# Reading a Kinase Surface, One Substitution at a Time

A methionine on a helix stood at the centre of this site, where side chains from both contacting helices of a small designed protein converged on it. Around it lay two different neighborhoods: greasy helical surface on one side, and a mix of acidic and basic residues on the other. The target was thymidylate kinase, the enzyme that phosphorylates dTMP to dTDP, and the binder was a 94-residue minibinder.

Target sequence: MKNKGLFIVIDGTDGSGKATQTKIIKDHLLTRKFDVELMDFPQYGSPGAAMVEEYLNGRLGKLEDIDAYQASILFAIDRFSAATKIRRYLSENKIVIANRYTSSNIGHQAGKIQNKTEREKFIKWLLDLEYDILKLPVPDKTILLYLDPAVGQKRVGKKGYRSYLKGKKSDIHEDSIDHLSKAAKAYKEVAVKQEWTIIDADQTIEQVTQDIITVLNDILI

Starting binder sequence: GSDEIEKIEKGLKAGKAYIKELLGDQIDDFEKELKKAKKDDDDDDEIEELEDQLKEIRKLKKQVLKLYDKVIKMLKKERKEKDDDDDDDDDDDD

Co-folded model of the target and the binder:
């Protein structure tokens, strides 16, 4: 009987500790004598990520028509270029941990689409593209490190002082919080439908690590 | 500089060729699967699904390669503009 490897995705909002947790989890699994491979997406410096790099550098911003669908295609192609390597690692019974994956396309692009019907149509299209057309490897587990923006702002401890910003435009922080809240809501909505595991990132590094390990122990043999 | 832009352009051309080959391989796989389904199995729904998938990946290939070409064209224009700016000094010593 051949044992298949295990494909795990760790994703999360900015500042959720994703990179730190990925390194800690790799070291933990290596101590337990598993073979582990990390994959970072986008694959900066590789041919597969070349267009993503130019998009992020703003060159495609002059192409007036780079919408959420076109941007999603660029990121999907980057992952597609890694698919053979991921399948090889899995066939070698390795644990593959991806730092971001299809989940990041959903969070970043779907969160920008406010109309619910259009958002659901986009998500269905994206999943069909990546898994049915491009045949990307399907994760065995997707773990979302979630940090509620409102909780983070509450922890800053703003007291009930007079609003010194009355009469002036609301600052960038309020606009950023609204954007992050929309993305976080989209992440949660999709996580329920796709059965992702949500871990509260508003904890110490050690507590978040323990939560991840508990999830992984349920699927490791 | 102009040398950095040329490196990026060369990388995109190599990336385009690489992705074109990978998408071509996937198209070949769909075509083989479709041929086998028609030969061995009369399930019209399975054959129609494979034909739809093949149509969609061919469309995707065209879209991806067009985006590569657009960026490559923009880089060539940017490099030419830098070369023109650098070619203003053509005098020699006194």
């Amino acid at each position: 009987m051949k044992n298949k490897g295990l494909f795990i995705v760790i994703d999360g909002t900015d500042g959720s500790g994703k990179a730190t947790q990925t390194k800690i989890i790799k070291d933990h699994l290596l101590t337990r004598k598993f073979d582990v491979e990390l994959m970072d997406f986008p694959q900066y410096g590789s041919p597969g990520a070349a267009m993503v790099e130019e998009y992020l550098n703003g060159r495609l911003g002059k192409l007036e028509d780079i919408d959420a669908y076109q941007a999603s295609i660029l990121f999907a192609i980057d992952r597609f270029s890694a698919a053979t390597k991921i399948r090889r690692y899995l066939s070698e019974n390795k644990i593959v941990i991806a730092n971001r994956y299809t989940s990041s396309n959903i969070g970043h692009q779907a969160g920008k689409i406010q109309n619910k019907t259009e958002r659901e149509k986009f998500i269905k299209w994206l999943l069909d593209l990546e898994y049915d057309i491009l045949k990307l490897p399907v994760p065995d587990k997707t773990i979302l490190l979630y940090l509620d923006p409102a909780v983070g702002q509450k922890r800053v401890g703003k007291k009930g002082y007079r609003s010194y910003l009355k009469g002036k435009k609301s600052d960038i922080h309020e606009d950023s919080i609204d954007h992050l809240s929309k993305a976080a809501k989209a992440y949660k909505e999709v996580a329920v439908k796709q059965e992702w595991t949500i871990i509260d990132a508003d904890q110490t590094i050690e507590q978040v690590t323990q939560d991840i390990i508990t999830v992984l122990n349920d699927i490791l043999i | 500089g102009s040398d950095e832009i040329e490196k990026i352009e060369k990388g995109l051309k190599a990336g385009k060729a690489y992705i074109k080959e990978l998408l071509g391989d996937q198209i070949d796989d769909f075509e083989k699967e479709l041929k086998k389904a028609k030969k061995d199995d009369d399930d019209d729904d399975e054959i129609e699904e494979l034909e739809d998938q093949l149509k969609e990946i061919r469309k995707l290939k065209k879209q991806v390669l067009k985006l590569y070409d657009k960026v490559i064209k923009m880089l060539k224009k940017e490099r030419k503009e830098k070369d023109d700016d650098d070619d203003d000094d053509d005098d020699d010593d006194d």

The methionine was the target's M51. In the starting model, the binder's L12, Y18 and L23 lined up along helix 1, while L60, V64, Y68 and V71 did the same along helix 2. Between them they covered target residues from P47 and M51 to I77, F80 and L134. The binder's E78 also formed a salt bridge with the target's R59.

All structures and outcomes here were computed, not measured, so any statement about binding is a model's forecast and not a laboratory result. Each candidate was compared with the current lead, the best design up to that point, and replaced it only if it was predicted to do better.

## 1. Q53R

The first substitution was on binder helix 2. Q53, a neutral polar residue, rested against the target's I133, close to the acidic residues D128 and D132.

The result was a predicted gain, and Q53R became the current lead. In the model, R53 formed salt bridges with both D128 and D132. The likely reason is charge: a positive side chain suits an acidic patch better than a neutral one.

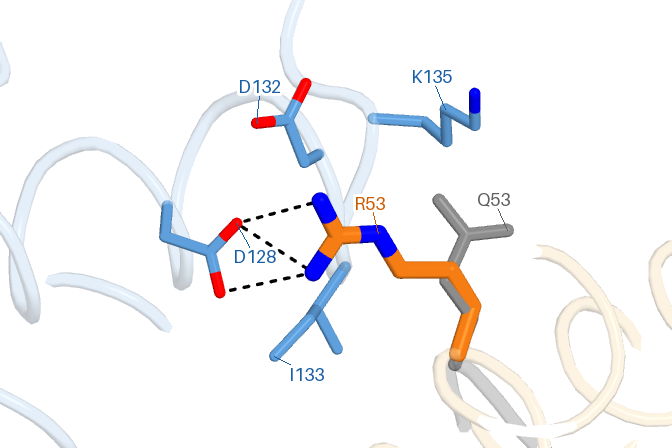
Close-up of Q53R, with the old side chain in gray, the new one in orange and the target's D128, D132, I133 and K135 in blue. These views use one predicted model apiece and draw its polar contacts as dashes; the text counts only contacts that most of the models share.

## 2. L67K

L67, also on binder helix 2, lay against the target's Q70 and L74. This candidate put lysine there, exchanging an oily side chain for a long, charged one.

Predicted affinity was far lower, and the lead did not change. The model gave no trustworthy placement for K67, so its new contacts cannot be described. A plausible reason is that a charged group was poorly matched to a spot that had held a hydrophobic one.

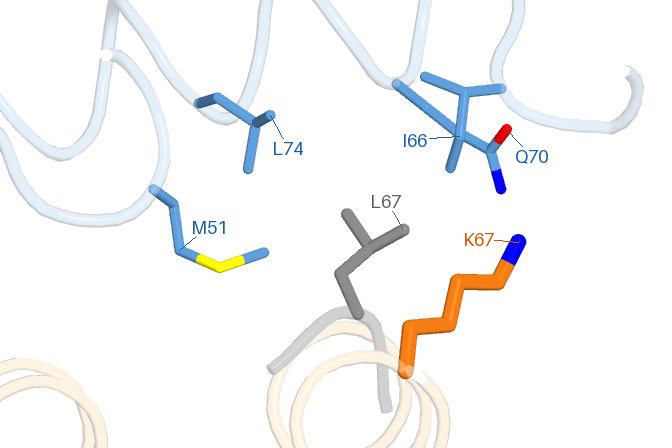
Close-up of L67K, laid onto the earlier design's pose, with the target's M51, I66, Q70 and L74.

## 3. F30L

F30 sat on binder helix 1, where its ring touched the target's I133 and K135. Leucine kept the hydrophobic character but removed the ring and some of the bulk.

This candidate was expected to be a much weaker binder, and F30 stayed. The position of L30 could not be modelled reliably. Because leucine is also hydrophobic, the loss suggests that the size or aromaticity of phenylalanine mattered here.

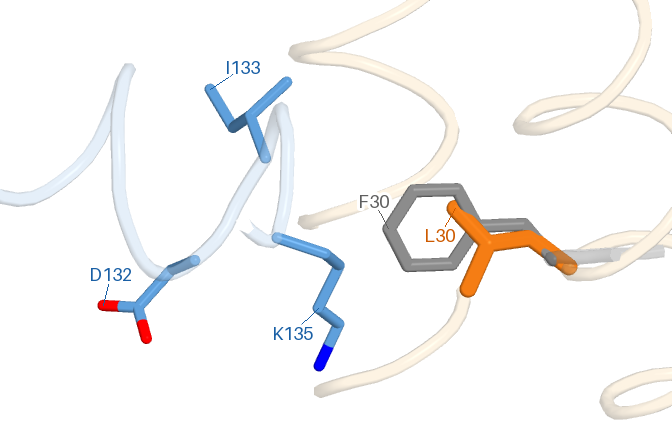
Close-up of F30L, laid onto the earlier design's pose, with the target's D132, I133 and K135.

## 4. Q63S

Q63 was on binder helix 2, at the margin of the interface, with only a glancing contact to the target's I73. Serine is shorter and still polar.

A large predicted loss followed, so the lead was kept. The modelled pose of S63 was too uncertain to interpret, and so slight an original contact does not explain so large a drop.

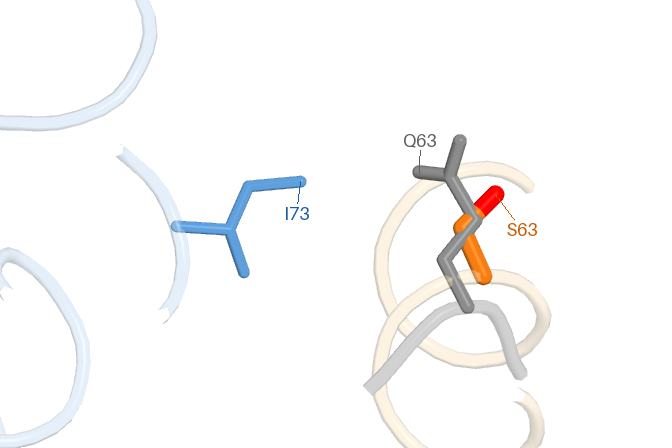
Close-up of Q63S, with the target's I73.

## 5. L22D, E56Q, V71I and M74N

Four substitutions were made together. On helix 1, L22 touched the target's F80 and S81 and became aspartate. On helix 2, E56 touched I133 but lay near D128, a residue of like charge, and became glutamine. V71 touched M51 and L60 and became isoleucine, while M74 touched L63 and became asparagine.

The combination was predicted to bind far more weakly, and none of it was carried forward. No dependable pose was available for any of the four new side chains. Placing a charge at position 22, beside F80, may have contributed, but this test could not separate the four effects.

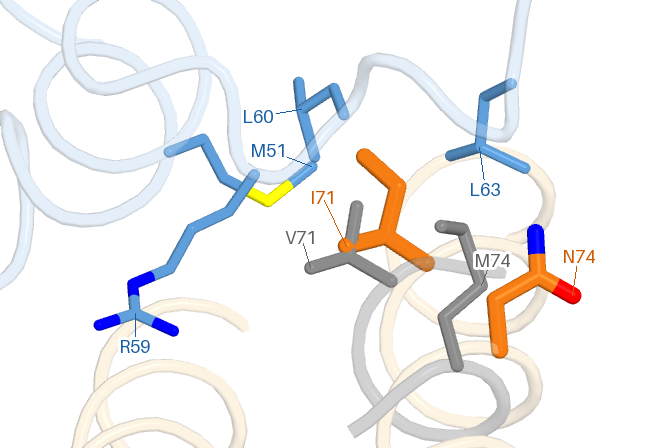
Close-up of V71I and M74N, with the target's M51, R59, L60 and L63.

## 6. V64N

V64, on binder helix 2, pressed against the target's I77, one small hydrophobic residue against another. Asparagine is similar in size but polar.

Predicted affinity was much lower, and V64 remained in the lead. The model did not place N64 with confidence. Since size changed little, the likelier cause is polarity: an amide is a poor partner for isoleucine.

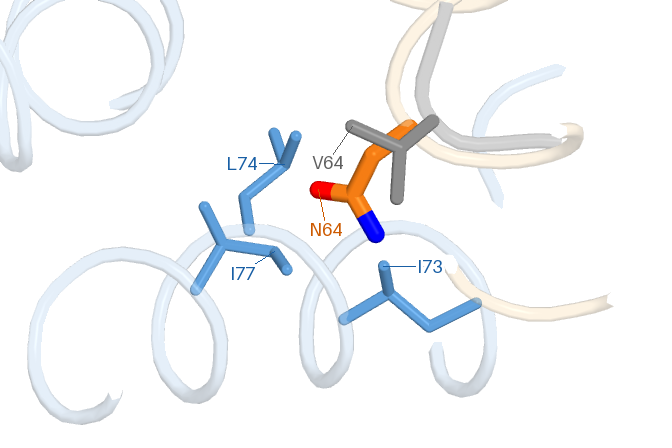
Close-up of V64N, laid onto the earlier design's pose, with the target's I73, L74 and I77.

## 7. L12F

L12, on binder helix 1, contacted the target's A50, M51 and E54. Phenylalanine kept the position hydrophobic while adding a bulky ring.

This was a predicted loss, plain but smaller than the previous ones, and L12 was retained. F12 touched the same three target residues. Elsewhere, R53 gained contact with I133 and M74 with L60, while L23 lost its contact with I77. The added bulk may have fitted poorly, although the contacts at position 12 do not show it directly.

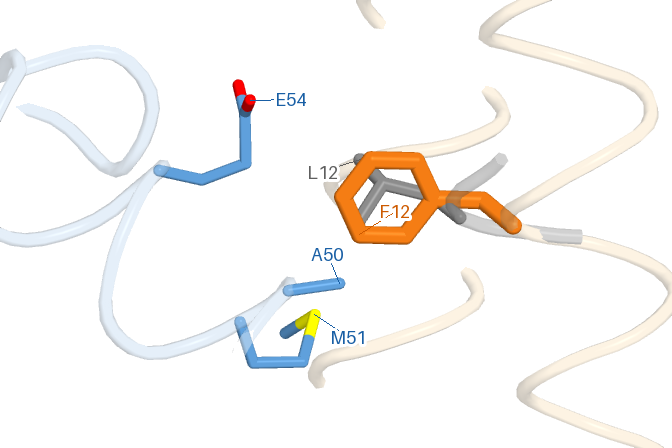
Close-up of L12F, with the target's A50, M51 and E54.

## 8. V64K, L67M, V71L and M74S

This candidate changed four residues of binder helix 2. V64 touched the target's I77, L67 touched Q70 and L74, V71 touched M51 and L60, and M74 touched L63. The replacements were a lysine, a methionine, a leucine and a serine.

The set was expected to be a far weaker binder, so the lead again stood. None of the new side chains had a pose firm enough to read. Lysine at position 64 would have set a charge against the hydrophobic I77, a reasonable suspect, but the shared result assigns no blame.

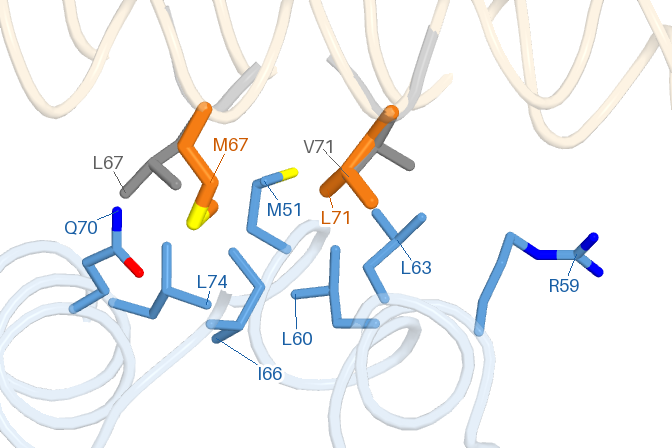
Close-up of V71L and L67M, laid onto the earlier design's pose, with the target's M51, R59, L60, L63, I66, Q70 and L74.

## 9. G11R

G11 lay on binder helix 1, next to L12, and had no lasting contact with the target. Arginine gave this bare position a long, positively charged side chain.

The model predicted a gain, and G11R joined Q53R in the current lead. R11 formed a salt bridge with the target's E53, hydrogen-bonded to the backbone of S46 and touched A50. Opposite charge probably helped, as an acidic residue had been within reach of a position that offered it nothing.

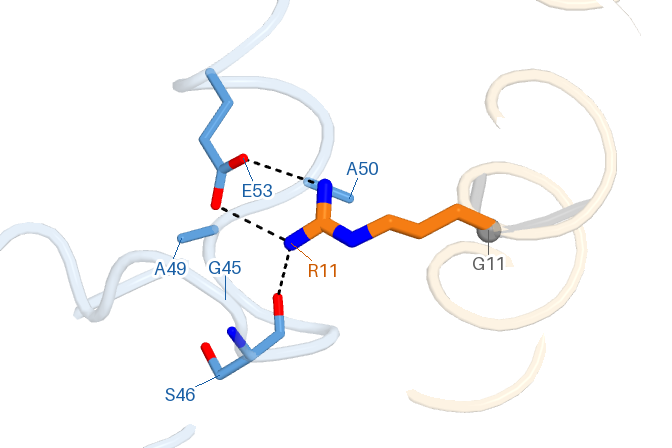
Close-up of G11R, with the target's G45, S46, A49, A50 and E53.

## 10. L12Q, E33D, L67M and V71Y

Four substitutions again arrived together. On helix 1, L12 touched the target's A50, M51 and E54, and E33 had no steady contact; they became glutamine and aspartate. On helix 2, L67 made light contact with M51, Q70 and L74, and V71 touched M51 and L60; they became methionine and tyrosine.

Predicted affinity was higher, and all four were carried forward. Q12 hydrogen-bonded to the backbone of A50, and M67 lay against M51 and L74. Y71 reached M51, E54, R59 and L60, with a hydrogen bond to E54, while D33 still touched nothing steadily. Away from these sites, Y18 gained G48, E56 was no longer close to D128, I8 lost E54 and L75 lost R59. The larger, aromatic Y71 offered a broader contact surface, a possible contributor, but the gain belonged to the set as a whole.

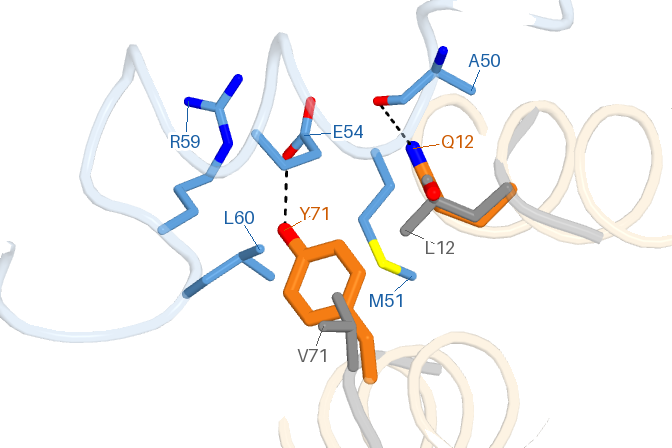
Close-up of V71Y and L12Q, with the target's A50, M51, E54, R59 and L60.

## 11. R53Y

This substitution returned to position 53 on helix 2. In the current lead, R53 made a salt bridge with the target's D128 and also touched D132. Tyrosine replaced the charge with an aromatic ring.

Predicted affinity was essentially unchanged, so R53 was kept. Y53 touched D132 and I133, while Q26 elsewhere lost K135. Contact with I133 may have made up for the missing charge, which would mean arginine was one good answer here and not the only one.

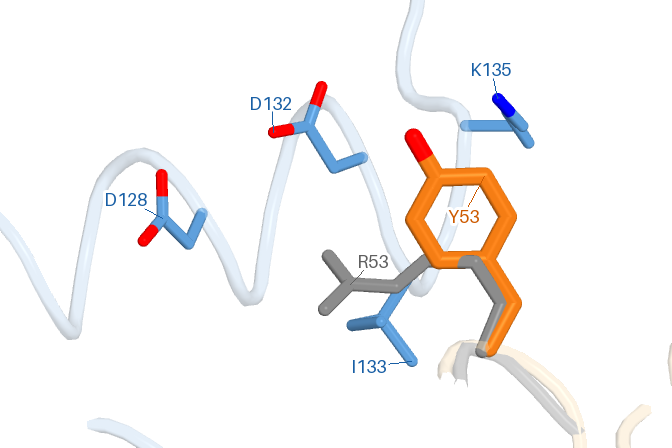
Close-up of R53Y, with the target's D128, D132, I133 and K135.

## 12. Q12Y

Q12, on helix 1, hydrogen-bonded to the backbone of the target's A50 and rested against that residue. Tyrosine brought a large aromatic side chain to the same place.

A large predicted loss resulted, and Q12 stayed. Y12 touched A50, M51 and E54, but the hydrogen bond to A50 was gone. Y18 also lost G48, L23 lost I77, Y71 lost its hydrogen bond to E54, and E56 again lay near the like-charged D128. As with phenylalanine earlier, more contact at position 12 did not mean better predicted binding, and aromatic bulk is the likely problem.

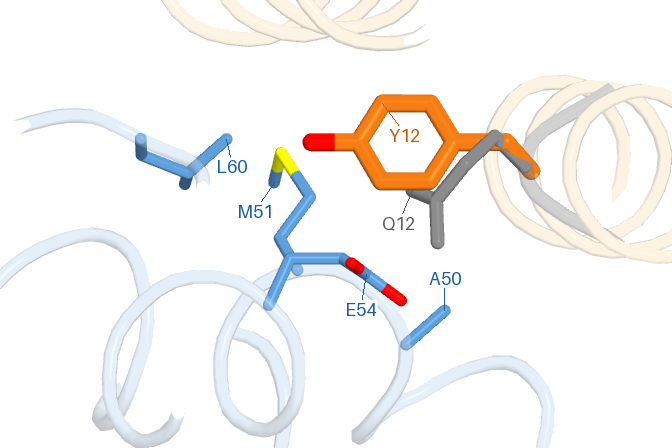
Close-up of Q12Y, with the target's A50, M51, E54 and L60.

## 13. Y68F

Y68, on helix 2, lay against the target's M51. Phenylalanine kept the ring and removed only the hydroxyl group.

The model saw no meaningful difference, and Y68 was retained. F68 still touched M51, which suggests that the ring mattered more than the hydroxyl.

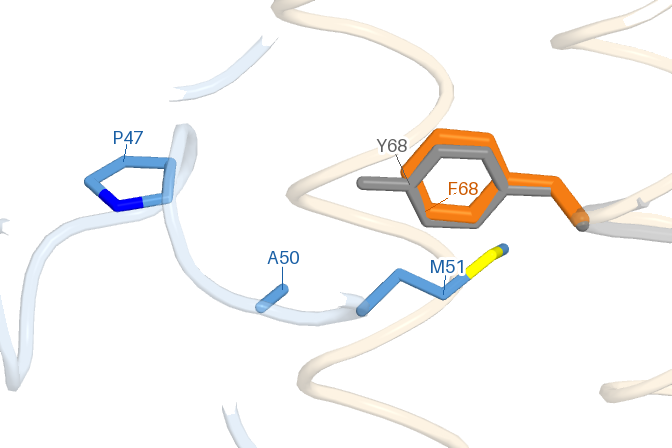
Close-up of Y68F, with the target's P47, A50 and M51.

## 14. Y71F

The same exchange was made at position 71 on helix 2, where Y71 touched the target's M51, E54, R59 and L60 and hydrogen-bonded to E54.

The candidate was predicted to bind about as well as the lead, which stayed in place. F71 kept all four contacts without the hydrogen bond. Elsewhere, I8 touched E54 and E78 formed a salt bridge with R59. The hydrogen bond was apparently dispensable, or these gains offset its loss.

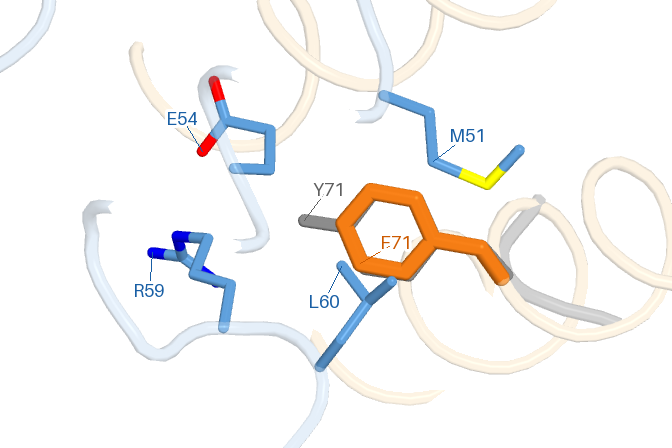
Close-up of Y71F, with the target's M51, E54, R59 and L60.

## 15. I19L

I19, on helix 1, rested against the target's I77. Leucine has the same size and the same oily character, with its branch in a different place.

No real change was predicted, and I19 remained. L19 still met I77, while Y68 gained a hydrogen bond to the backbone of M51 and Q26 lost K135. Such similar side chains probably served this spot equally well.

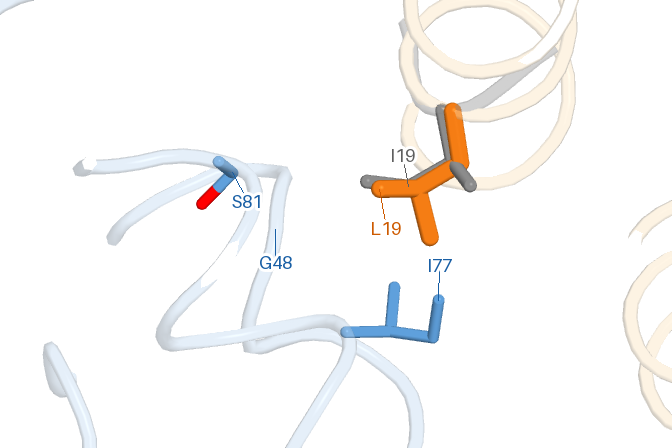
Close-up of I19L, with the target's G48, I77 and S81.

## 16. L22F

L22, on helix 1, touched the target's F80 and S81. Phenylalanine offered a larger hydrophobic side chain.

Predicted affinity held level, so L22 stayed. F22 met the same two residues. Other contacts were traded: I19 gained G48, E49 a salt bridge with K135, and R53 a hydrogen bond to the backbone of I133, while L23 lost I77 and both Q26 and F30 lost K135. These opposing shifts may have cancelled out.

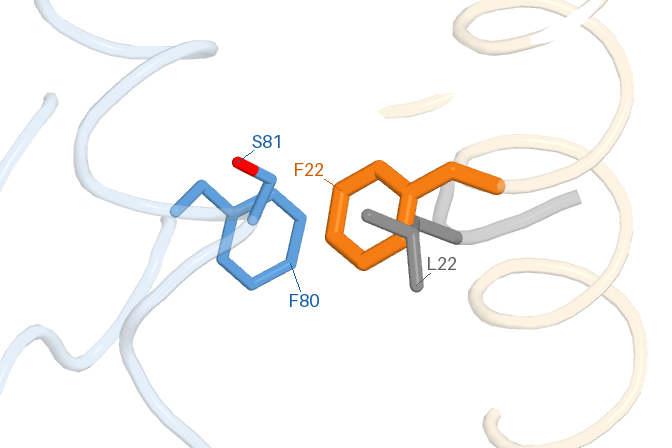
Close-up of L22F, with the target's F80 and S81.

## 17. L60F

L60, on helix 2, filled a hydrophobic area formed by the target's I73, L129 and L134. Phenylalanine again added size and a ring.

The prediction was a tie, and the lead kept L60. F60 touched the same three residues, although L23 lost I77. Either hydrophobic side chain seemed able to occupy this area.

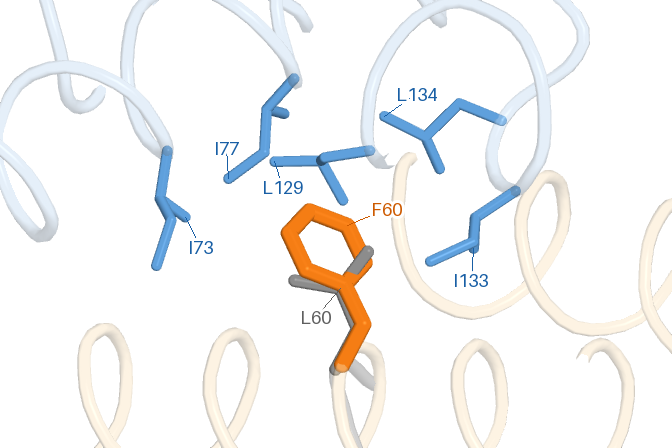
Close-up of L60F, with the target's I73, I77, L129, I133 and L134.

## The final design

The overall best was the lead established by candidate 10. It carried G11R, L12Q, E33D, Q53R, L67M and V71Y, and its predicted affinity was far higher than that of the starting design.

Final binder sequence: GSDEIEKIEKRQKAGKAYIKELLGDQIDDFEKDLKKAKKDDDDDDEIEELEDRLKEIRKLKKQVLKMYDKYIKMLKKERKEKDDDDDDDDDDDD

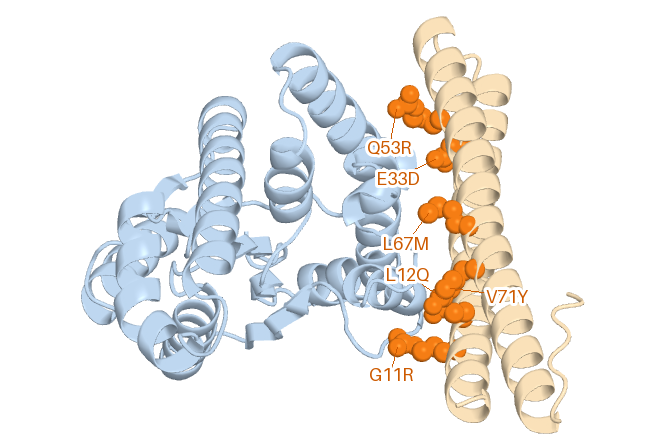
The whole final complex, with the target in pale blue, the binder in pale orange and the side chains that differ from the start as orange spheres.

## What this target wanted from a binder

The predictions favored a hydrophobic core with charged or polar contacts around it. At binder positions 19, 22 and 60, facing I77, F80 and the I73, L129 and L134 group, exchanging one hydrophobic side chain for another cost nothing. Position 64, against I77, favored valine over asparagine. Lysine there and aspartate at position 22 appeared only in losing combinations, so the case against them is weaker. Position 30 favored phenylalanine over leucine.

Around M51, aromatic residues suited positions 68 and 71, with or without a hydroxyl. Tyrosine entered position 71 as part of a group, so its own share of that gain is unknown. Position 67 favored a hydrophobic residue over lysine; methionine there appeared in both a losing and a winning set. Position 12 was the exception, since both aromatic substitutions lowered predicted affinity. Glutamine was part of a winning set there.

Charge was most useful where the target offered its opposite. Arginine at position 11 met E53, and arginine at position 53 met D128, although tyrosine did as well at the latter. Position 63 called for caution: serine was predicted to be costly for reasons the contacts did not reveal. Overall, the predictions favored matching each side chain to its immediate neighbors, and warned against polar groups facing I77 and aromatic bulk at position 12.